Side-chain substitutions in a minibinder against a thioesterase

The target is a thioesterase from Pseudomonadota.

Target sequence: MPPGRDAFRFWTEEKLRNADTDQFGHVNNAAVASLFEAGRMELFGNRPEDPDAAPLQIVVVRLLMNYHKELYYPGQVAIGTVVTRVGRTSFDLAQGLFLGSTCFASSEATCVAIDPASRQPAPIPAAMRGYLAAPHRAGGSRP

Starting binder sequence: SDKEWDVQILEATKDGDLNAVVAILSDPEDEDAKKIEVKLLFKRPEDDREVTFKMSNFEFTLILDEEGYVVDLIARELN

A model of the two together, with the target as the first chain:
């Protein structure tokens, strides 16, 4: 049921922080969500620069989180991300949170491209669409 | 056949035309199964009282009141 590392194409490494834990050293669910967000933001920030691109806001409109095992401070984790669908104004991501080969949490997200001026969904720009569709190299221990 | 999961809505809010729902899904056939947390954001549909969408292996149905607030969430696991 938890995904393996080979399900993911883009990798982000993060160090767990004591501030993200409860009184027993367990990394809380809000911190897990923030770790997945960090993975998404790194994926989006790694795209090639396009000085002619119109401003674009990406909004997560659906997020499903599975918590498989409790995660403890301290440690260094890897966040795997893969694009599972690219539509006209939206795209889907799947993510997994790993310590070694063990998946502690996984998520599925639907993101929508928003024109910040109109605040309405807008077509994903062609450069972004190409980036989302491209195979991504692993940033962690395994692609 | 489809299986309906138990749903506990933790938060259902509206800010302008944006609705937000946070819920916990529980498998009624497996008390020891892990729970699933879902967070949904969507623009308030005009006049619609029921919004349906799929995510993962689930079909979600949001029930809205007359003012556009979410009052129920139905989660069906598709098989």
């Amino acid at each position: 049921m938890p995904p393996g590392r080979d399900a993911f194409r883009f990798w982000t490494e993060e160090k767990l922080r004591n501030a993200d834990t409860d009184q027993f050293g367990h990394v809380n669910n809000a911190a897990v969500a923030s770790l997945f967000e960090a993975g998404r933001m790194e994926l989006f920030g790694n795209r090639p620069e396009d000085p002619d691109a119109a401003p674009l806001q990406i909004v997560v409109v659906r997020l499903l989180m599975n918590y498989h095992k409790e995660l403890y401070y301290p440690g260094q984790v890897a966040i795997g991300t893969v694009v599972t669908r690219v539509g006209r104004t939206s795209f889907d991501l799947a993510q997994g949170l790993f310590l070694g080969s063990t998946c502690f949490a996984s998520s599925e997200a639907t993101c929508v491209a928003i024109d910040p001026a109109s605040r309405q969904p807008a077509p994903i720009p062609a450069a972004m669409r190409g980036y989302l569709a491209a195979p991504h190299r692993a940033g962690g221990s395994r692609p | 056949s489809d299986k309906e999961w138990d749903v506990q809505i933790l938060e259902a809010t509206k800010d302008g035309d944006l609705n937000a729902v946070v819920a916990i899904l529980s498998d009624p056939e497996d008390e020891d199964a892990k729970k699933i947390e879902v967070k949904l954001l969507f623009k308030r549909p005009e006049d619609d009282r029921e919004v349906t969408f799929k995510m993962s292996n689930f079909e979600f149905t949001l029930i809205l009141d007359e003012e556009g607030y979410v009052v129920d969430l139905i989660a069906r696991e598709l098989n």

All structures and binding effects here are computed, not measured, and may be mistaken.

The first mutant, V22H, replaces a valine in the binder's second strand that has no lasting contact with the target. The substitution is computed to be favorable, and the mutant becomes the baseline. His22 does not engage the target either, but binder Phe60 now rests against target Leu64. Any benefit is probably indirect, perhaps through a small adjustment of the binder's sheet.

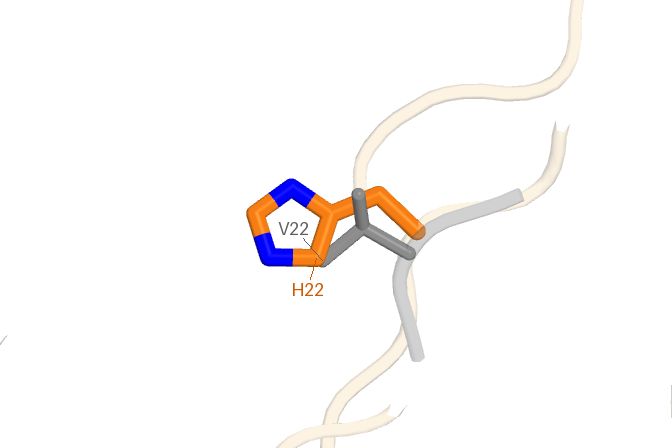
V22H, with the old side chain in gray and the new one in orange; target residues, blue in other close-ups, are too distant to be drawn. The close-ups each come from a single predicted structure, whose polar contacts are dashed; the text follows the consensus of the predictions, so the two can differ.

F53I puts isoleucine in place of a fourth-strand phenylalanine that lies against target Arg62. The computed effect is neutral, so Phe53 stays. Ile53 still meets Arg62, while target Leu64 gains binder Phe58 as a neighbor and loses binder Val38 and Phe60. An aromatic ring appears unnecessary for packing against this arginine.

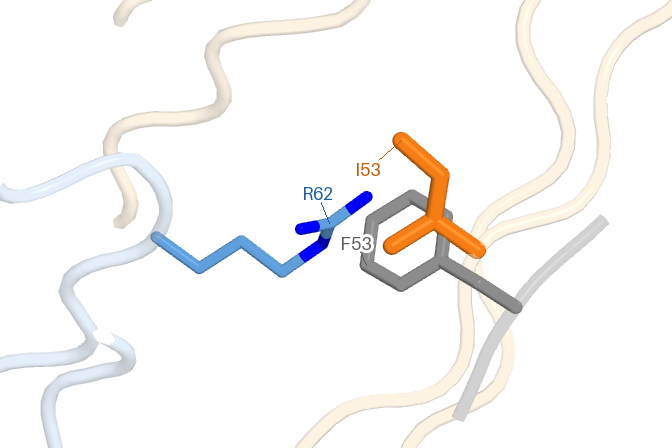
F53I beside target Arg62.

In A33N, a loop alanine with no regular partner on the target becomes asparagine. This mutant is computed to be favorable and is carried forward. Asn33 finds no partner itself, but nearby binder Ile36 now packs against target Asn66, and binder Glu37 against target Met65, while binder Lys34 leaves target His68. Asparagine may favor a loop shape that seats the following strand more closely.

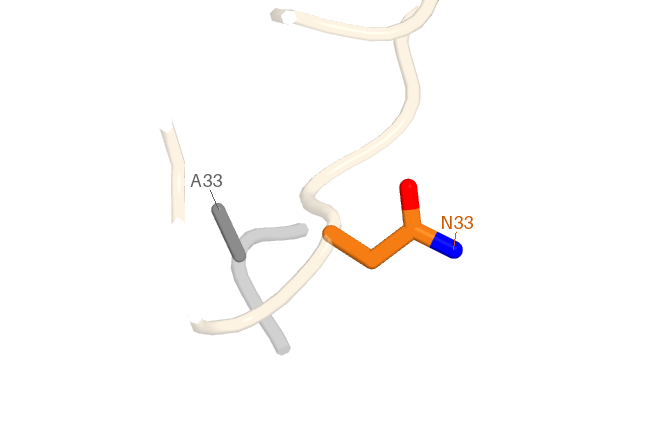
A33N, with no target residue near enough to be drawn.

K39I alters the third strand, where Lys39 forms a main-chain hydrogen bond with target Leu63 and also packs against it. The result is computed to be strongly unfavorable, and the baseline keeps its lysine. Ile39 preserves both interactions, so they do not explain the loss, although binder Glu37 no longer packs against target Met65. The charge or flexibility of lysine may matter here.

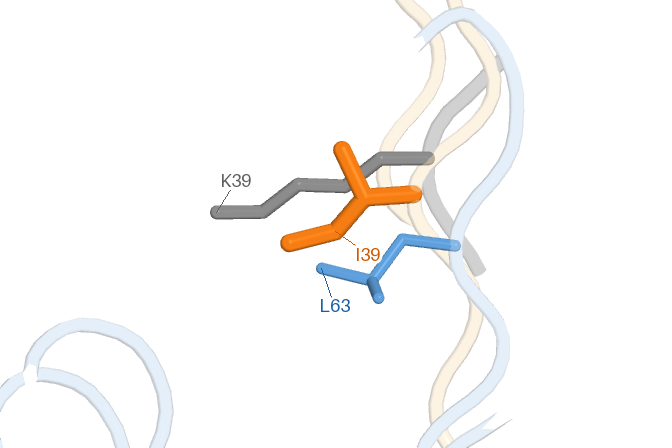
K39I beside target Leu63.

Earlier in the same strand, K35Y replaces a lysine that only grazes target Met65 and Tyr67. Tyrosine is computed to be highly unfavorable and is not kept. The new ring does pack against Tyr67, which leaves the contacts at odds with the outcome. Losing a flexible, charged side chain may cost more than the added packing returns.

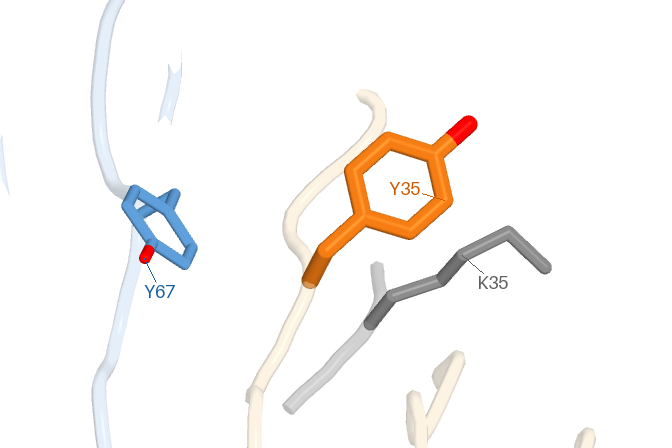
K35Y beside target Tyr67.

N19F exchanges a second-strand asparagine, which makes no sustained target contact, for phenylalanine. Computed to be unfavorable, the substitution is dropped. Phe19 gains no hold on the target, so the contacts offer no explanation. One possibility is that the binder's own fold accommodates a small polar group better than a large nonpolar one.

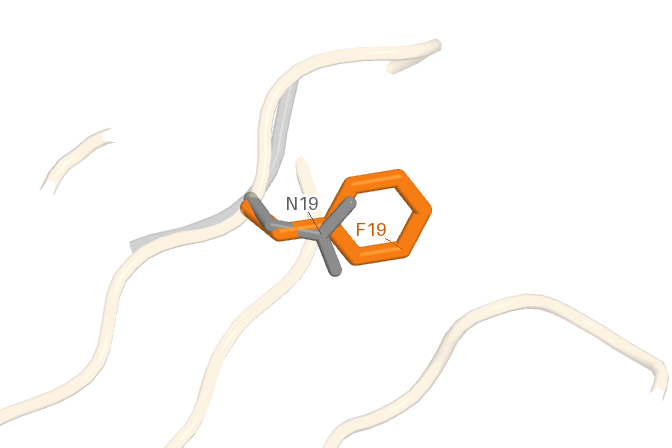
N19F, with no target residue within drawing range.

The double mutant K54R/M55F changes adjacent residues of the fourth strand. Lys54 brushes target Arg62, whereas Met55 lies across target Arg62, Leu63, Leu64, Glu108 and Ala109. Together the substitutions are computed to be favorable, and both enter the baseline. Arg54 has no persistent target contact, Phe55 covers the same patch as the methionine, and binder Phe58 comes to rest on target Leu64. A flat, rigid ring plausibly fits this surface better than a flexible chain, but neither substitution is tested alone, so the credit cannot be assigned.

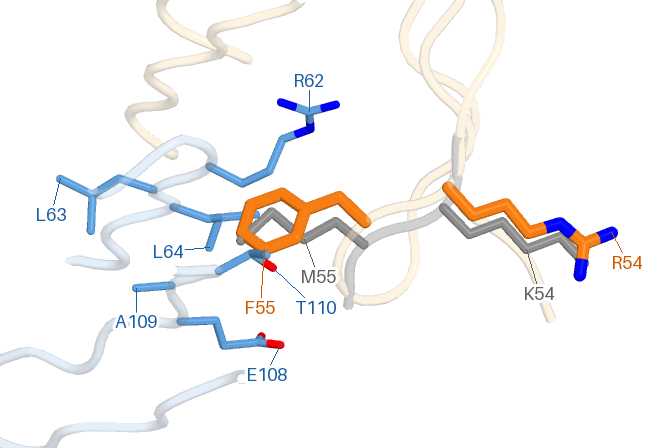
K54R/M55F with target Arg62, Leu63, Leu64, Glu108, Ala109 and Thr110.

K34R swaps one basic residue for another in the loop where Lys34 lightly touches target Asn66. The exchange is computed to be neutral, leaving the baseline as it is. Arg34 makes no consistent contact with the target, which suggests that the lysine's glancing contact contributes little.

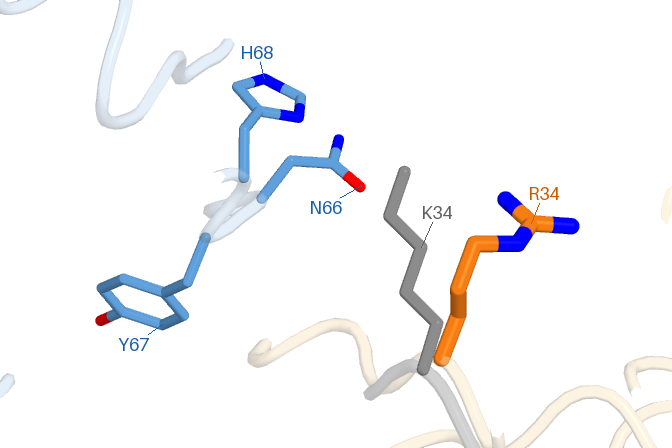
K34R near target Asn66, Tyr67 and His68.

S56G removes the side chain of a loop serine that is hydrogen-bonded to target Glu108. Its removal is computed to be unfavorable, and Ser56 is retained. Gly56 only skims the glutamate, and the hydrogen bond is gone. A hydroxyl is a good donor to a carboxylate, so the missing bond is the likely cause, though glycine may also loosen the loop.

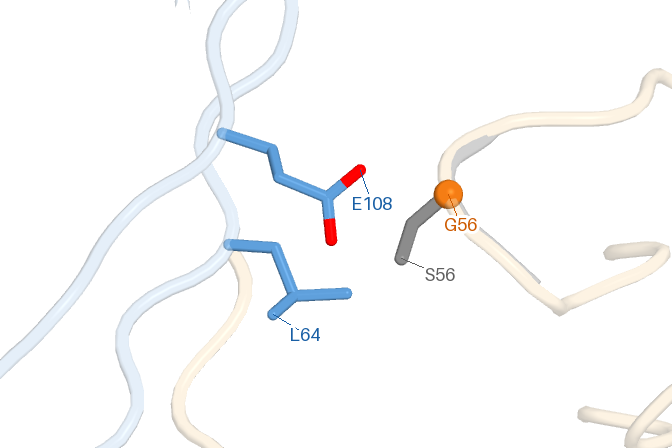
S56G with target Leu64 and Glu108.

F60Y adds a hydroxyl to Phe60 in the fifth strand, which in the present baseline has no steady hold on the target. The addition is computed to be strongly unfavorable and is discarded. The mutant cannot be placed on the target with confidence, so its contacts are unknown. The hydroxyl may fall in nonpolar surroundings and disturb the packing that supports the binding face.

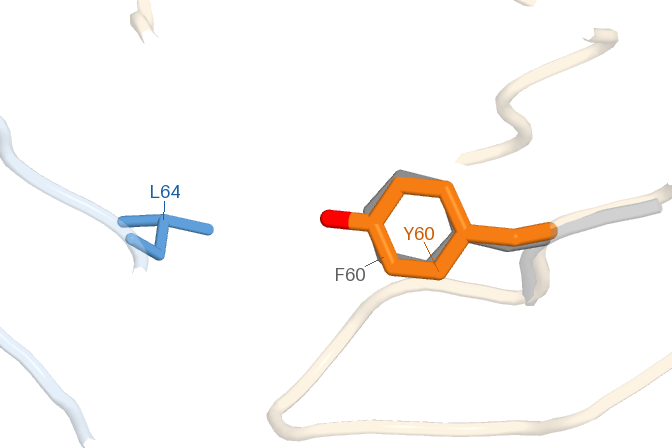
F60Y laid onto the baseline's pose, near target Leu64.

K34I/K39I introduces isoleucine both at Lys34, which grazes target Asn66, and at Lys39, which pairs with and packs against target Leu63. This combination is computed to be very unfavorable, and neither substitution is kept. Each isoleucine retains the contacts of its lysine, but the binder shifts on the target and its Glu37 again stops packing against target Met65. Since K39I alone carries a large penalty in an earlier baseline, it could account for this result without any harm from K34I.

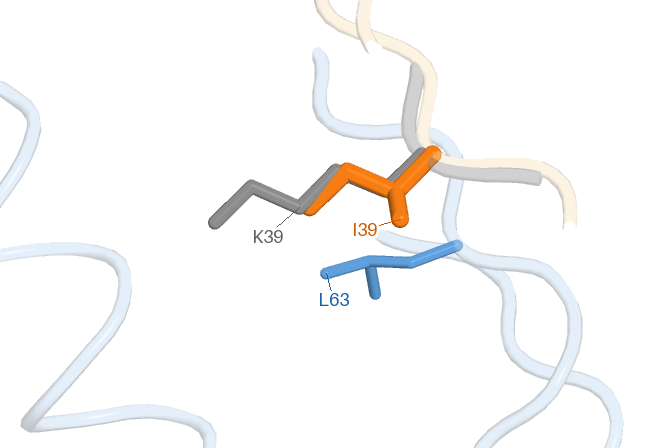
The K39I substitution of the double mutant, beside target Leu63.

In D32R/K34I, both substitutions lie in the loop before the third strand, where Asp32 has no settled target contact and Lys34 just reaches target Asn66. The pair is computed to be strongly unfavorable, so the baseline stands. No reliable binding arrangement emerges. Reversing one charge and removing another may upset the loop, but the separate effects cannot be told apart.

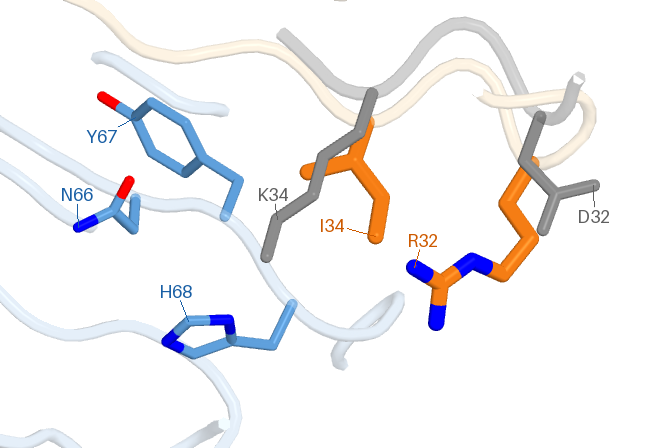
D32R/K34I near target Asn66, Tyr67 and His68.

D15E lengthens an acidic side chain in the first strand that has no regular contact with the target. The computed effect is neutral, and Asp15 remains. Glu15 likewise stays clear of the target, and a change that conserves charge away from the interface presumably disturbs little.

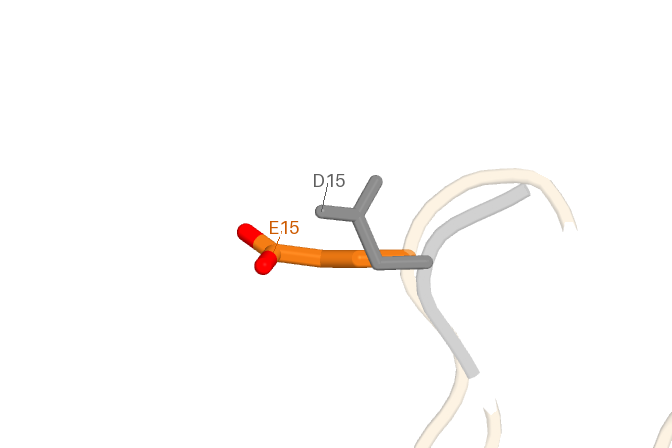
D15E, with no target residue close enough to appear.

F53L returns to the phenylalanine resting on target Arg62. Leucine is computed to be neutral here and is not adopted. Leu53 maintains the packing against the arginine. With phenylalanine, isoleucine and leucine performing about equally, a sizable nonpolar side chain seems sufficient, whatever its exact shape.

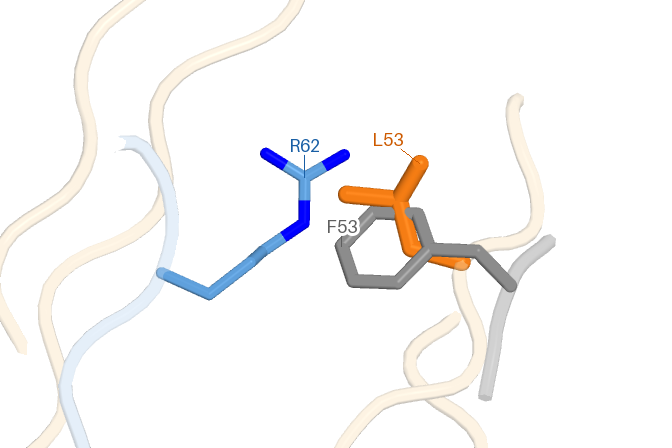
F53L beside target Arg62.

E37K reverses a charge in the third strand. Glu37 shares a main-chain hydrogen bond with target Met65, packs against that residue, and also hydrogen-bonds to target Tyr67. The reversal is computed to be highly unfavorable and is rejected. The mutant has no dependable position on the target. A carboxylate can accept a hydrogen bond from a tyrosine hydroxyl, whereas a charged lysine cannot, so the strand may have lost an anchor.

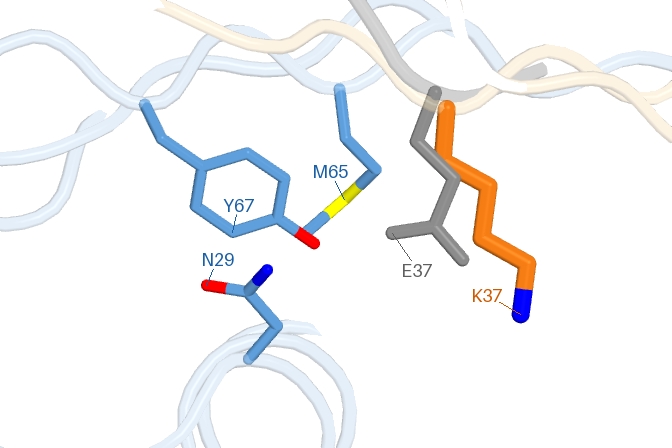
E37K with target Asn29, Met65 and Tyr67.

F55Y places a hydroxyl on the ring that spans target Arg62, Leu63, Leu64, Glu108 and Ala109. This small addition is computed to be strongly unfavorable, and Phe55 stays. Tyr55 forms hydrogen bonds to the main chain of Glu108 and Ala109 and still packs against Arg62, Leu64 and Glu108, but no longer against Leu63 or Ala109. The new bonds probably fail to repay the lost packing and the cost of stripping water from the hydroxyl.

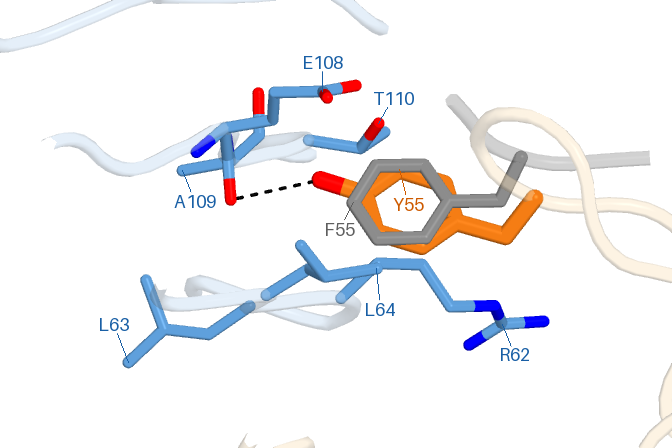
F55Y with target Arg62, Leu63, Leu64, Glu108, Ala109 and Thr110.

E37R puts arginine in place of the glutamate that bonds to target Met65 and Tyr67. The outcome is computed to be very unfavorable, and the glutamate is kept. As with lysine, no trustworthy model of the complex results. Both replacements are long, positive hydrogen-bond donors, which supports the inference that this site prefers an acceptor, a negative charge or a shorter side chain.

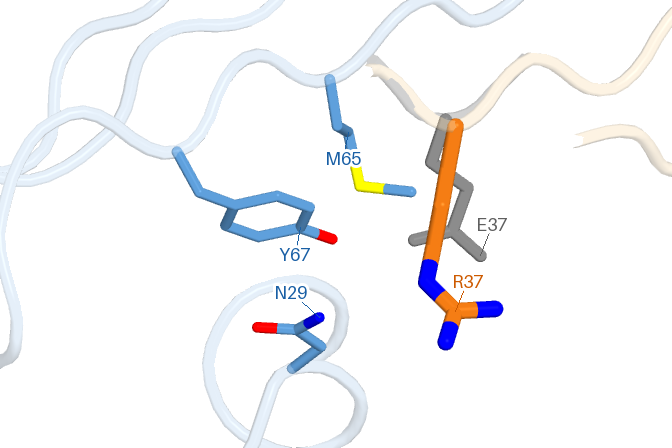
E37R laid onto the baseline's pose, with target Asn29, Met65 and Tyr67.

K35Y/F60Y introduces tyrosine at Lys35, now in light contact with target Tyr67, and at Phe60, which lacks a stable target contact. The double mutant is computed to be strongly unfavorable and is set aside. Its placement on the target is too uncertain for contacts to be read. Each substitution carries a large penalty alone, and evidently neither compensates for the other.

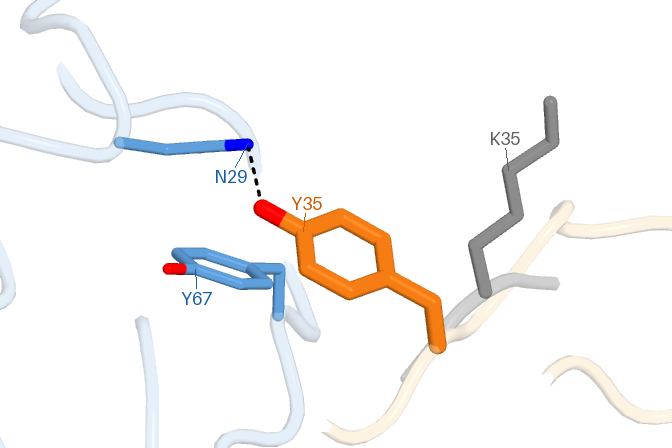
The K35Y substitution of the double mutant, with target Asn29 and Tyr67.

The best design overall is V22H/A33N/K54R/M55F. Relative to the starting binder it is computed to be strongly favorable, and its interface is predicted with confidence.

Final binder sequence: SDKEWDVQILEATKDGDLNAVHAILSDPEDEDNKKIEVKLLFKRPEDDREVTFRFSNFEFTLILDEEGYVVDLIARELN

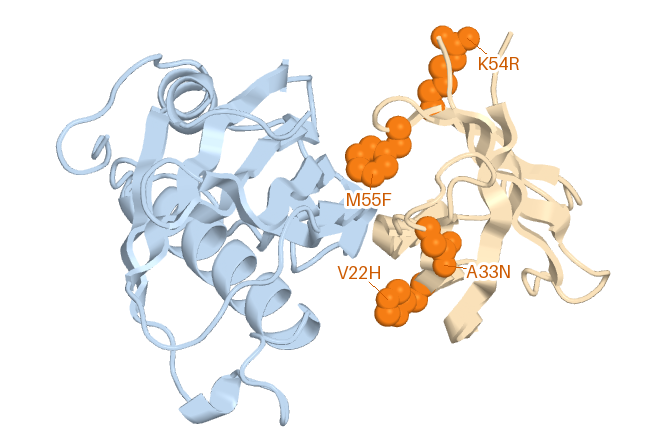
The whole final complex, with the target in pale blue, the binder in pale orange and the side chains that differ from the start as orange spheres.

The predictions favor a binder that pairs a strand with the target strand running from Val60 to Tyr67. Binder Glu37, Lys39 and Leu41 make main-chain hydrogen bonds to target Met65, Leu63 and Val61, respectively, and pack against the same residues. Side chains matter even within this backbone pairing: position 37 favors glutamate, with its bond to target Tyr67, and positions 35 and 39 favor lysine over the less polar replacements tried.

Alongside the paired strands, the predictions favor nonpolar cover for target Arg62 and Leu64. Binder Ile36, Val38 and Phe58 gather on Leu64, while position 53 meets Arg62 about equally well with an aromatic or a branched aliphatic group. Binder Phe55 reaches from these residues across to target Glu108 and Ala109, and binder Ser56 supplies a small hydrogen-bond donor for Glu108. Outside the interface, binder His22 and Asn33 appear to help indirectly.

The changes predicted to weaken binding, and so best avoided, are a basic residue at binder position 37, isoleucine at 39, tyrosine at 35, 55 or 60, glycine at 56, phenylalanine at 19, and the loop combination D32R/K34I. On this target, the models favor preserving the strand pairing and the nonpolar fit beside it over adding a new contact or hydrogen bond.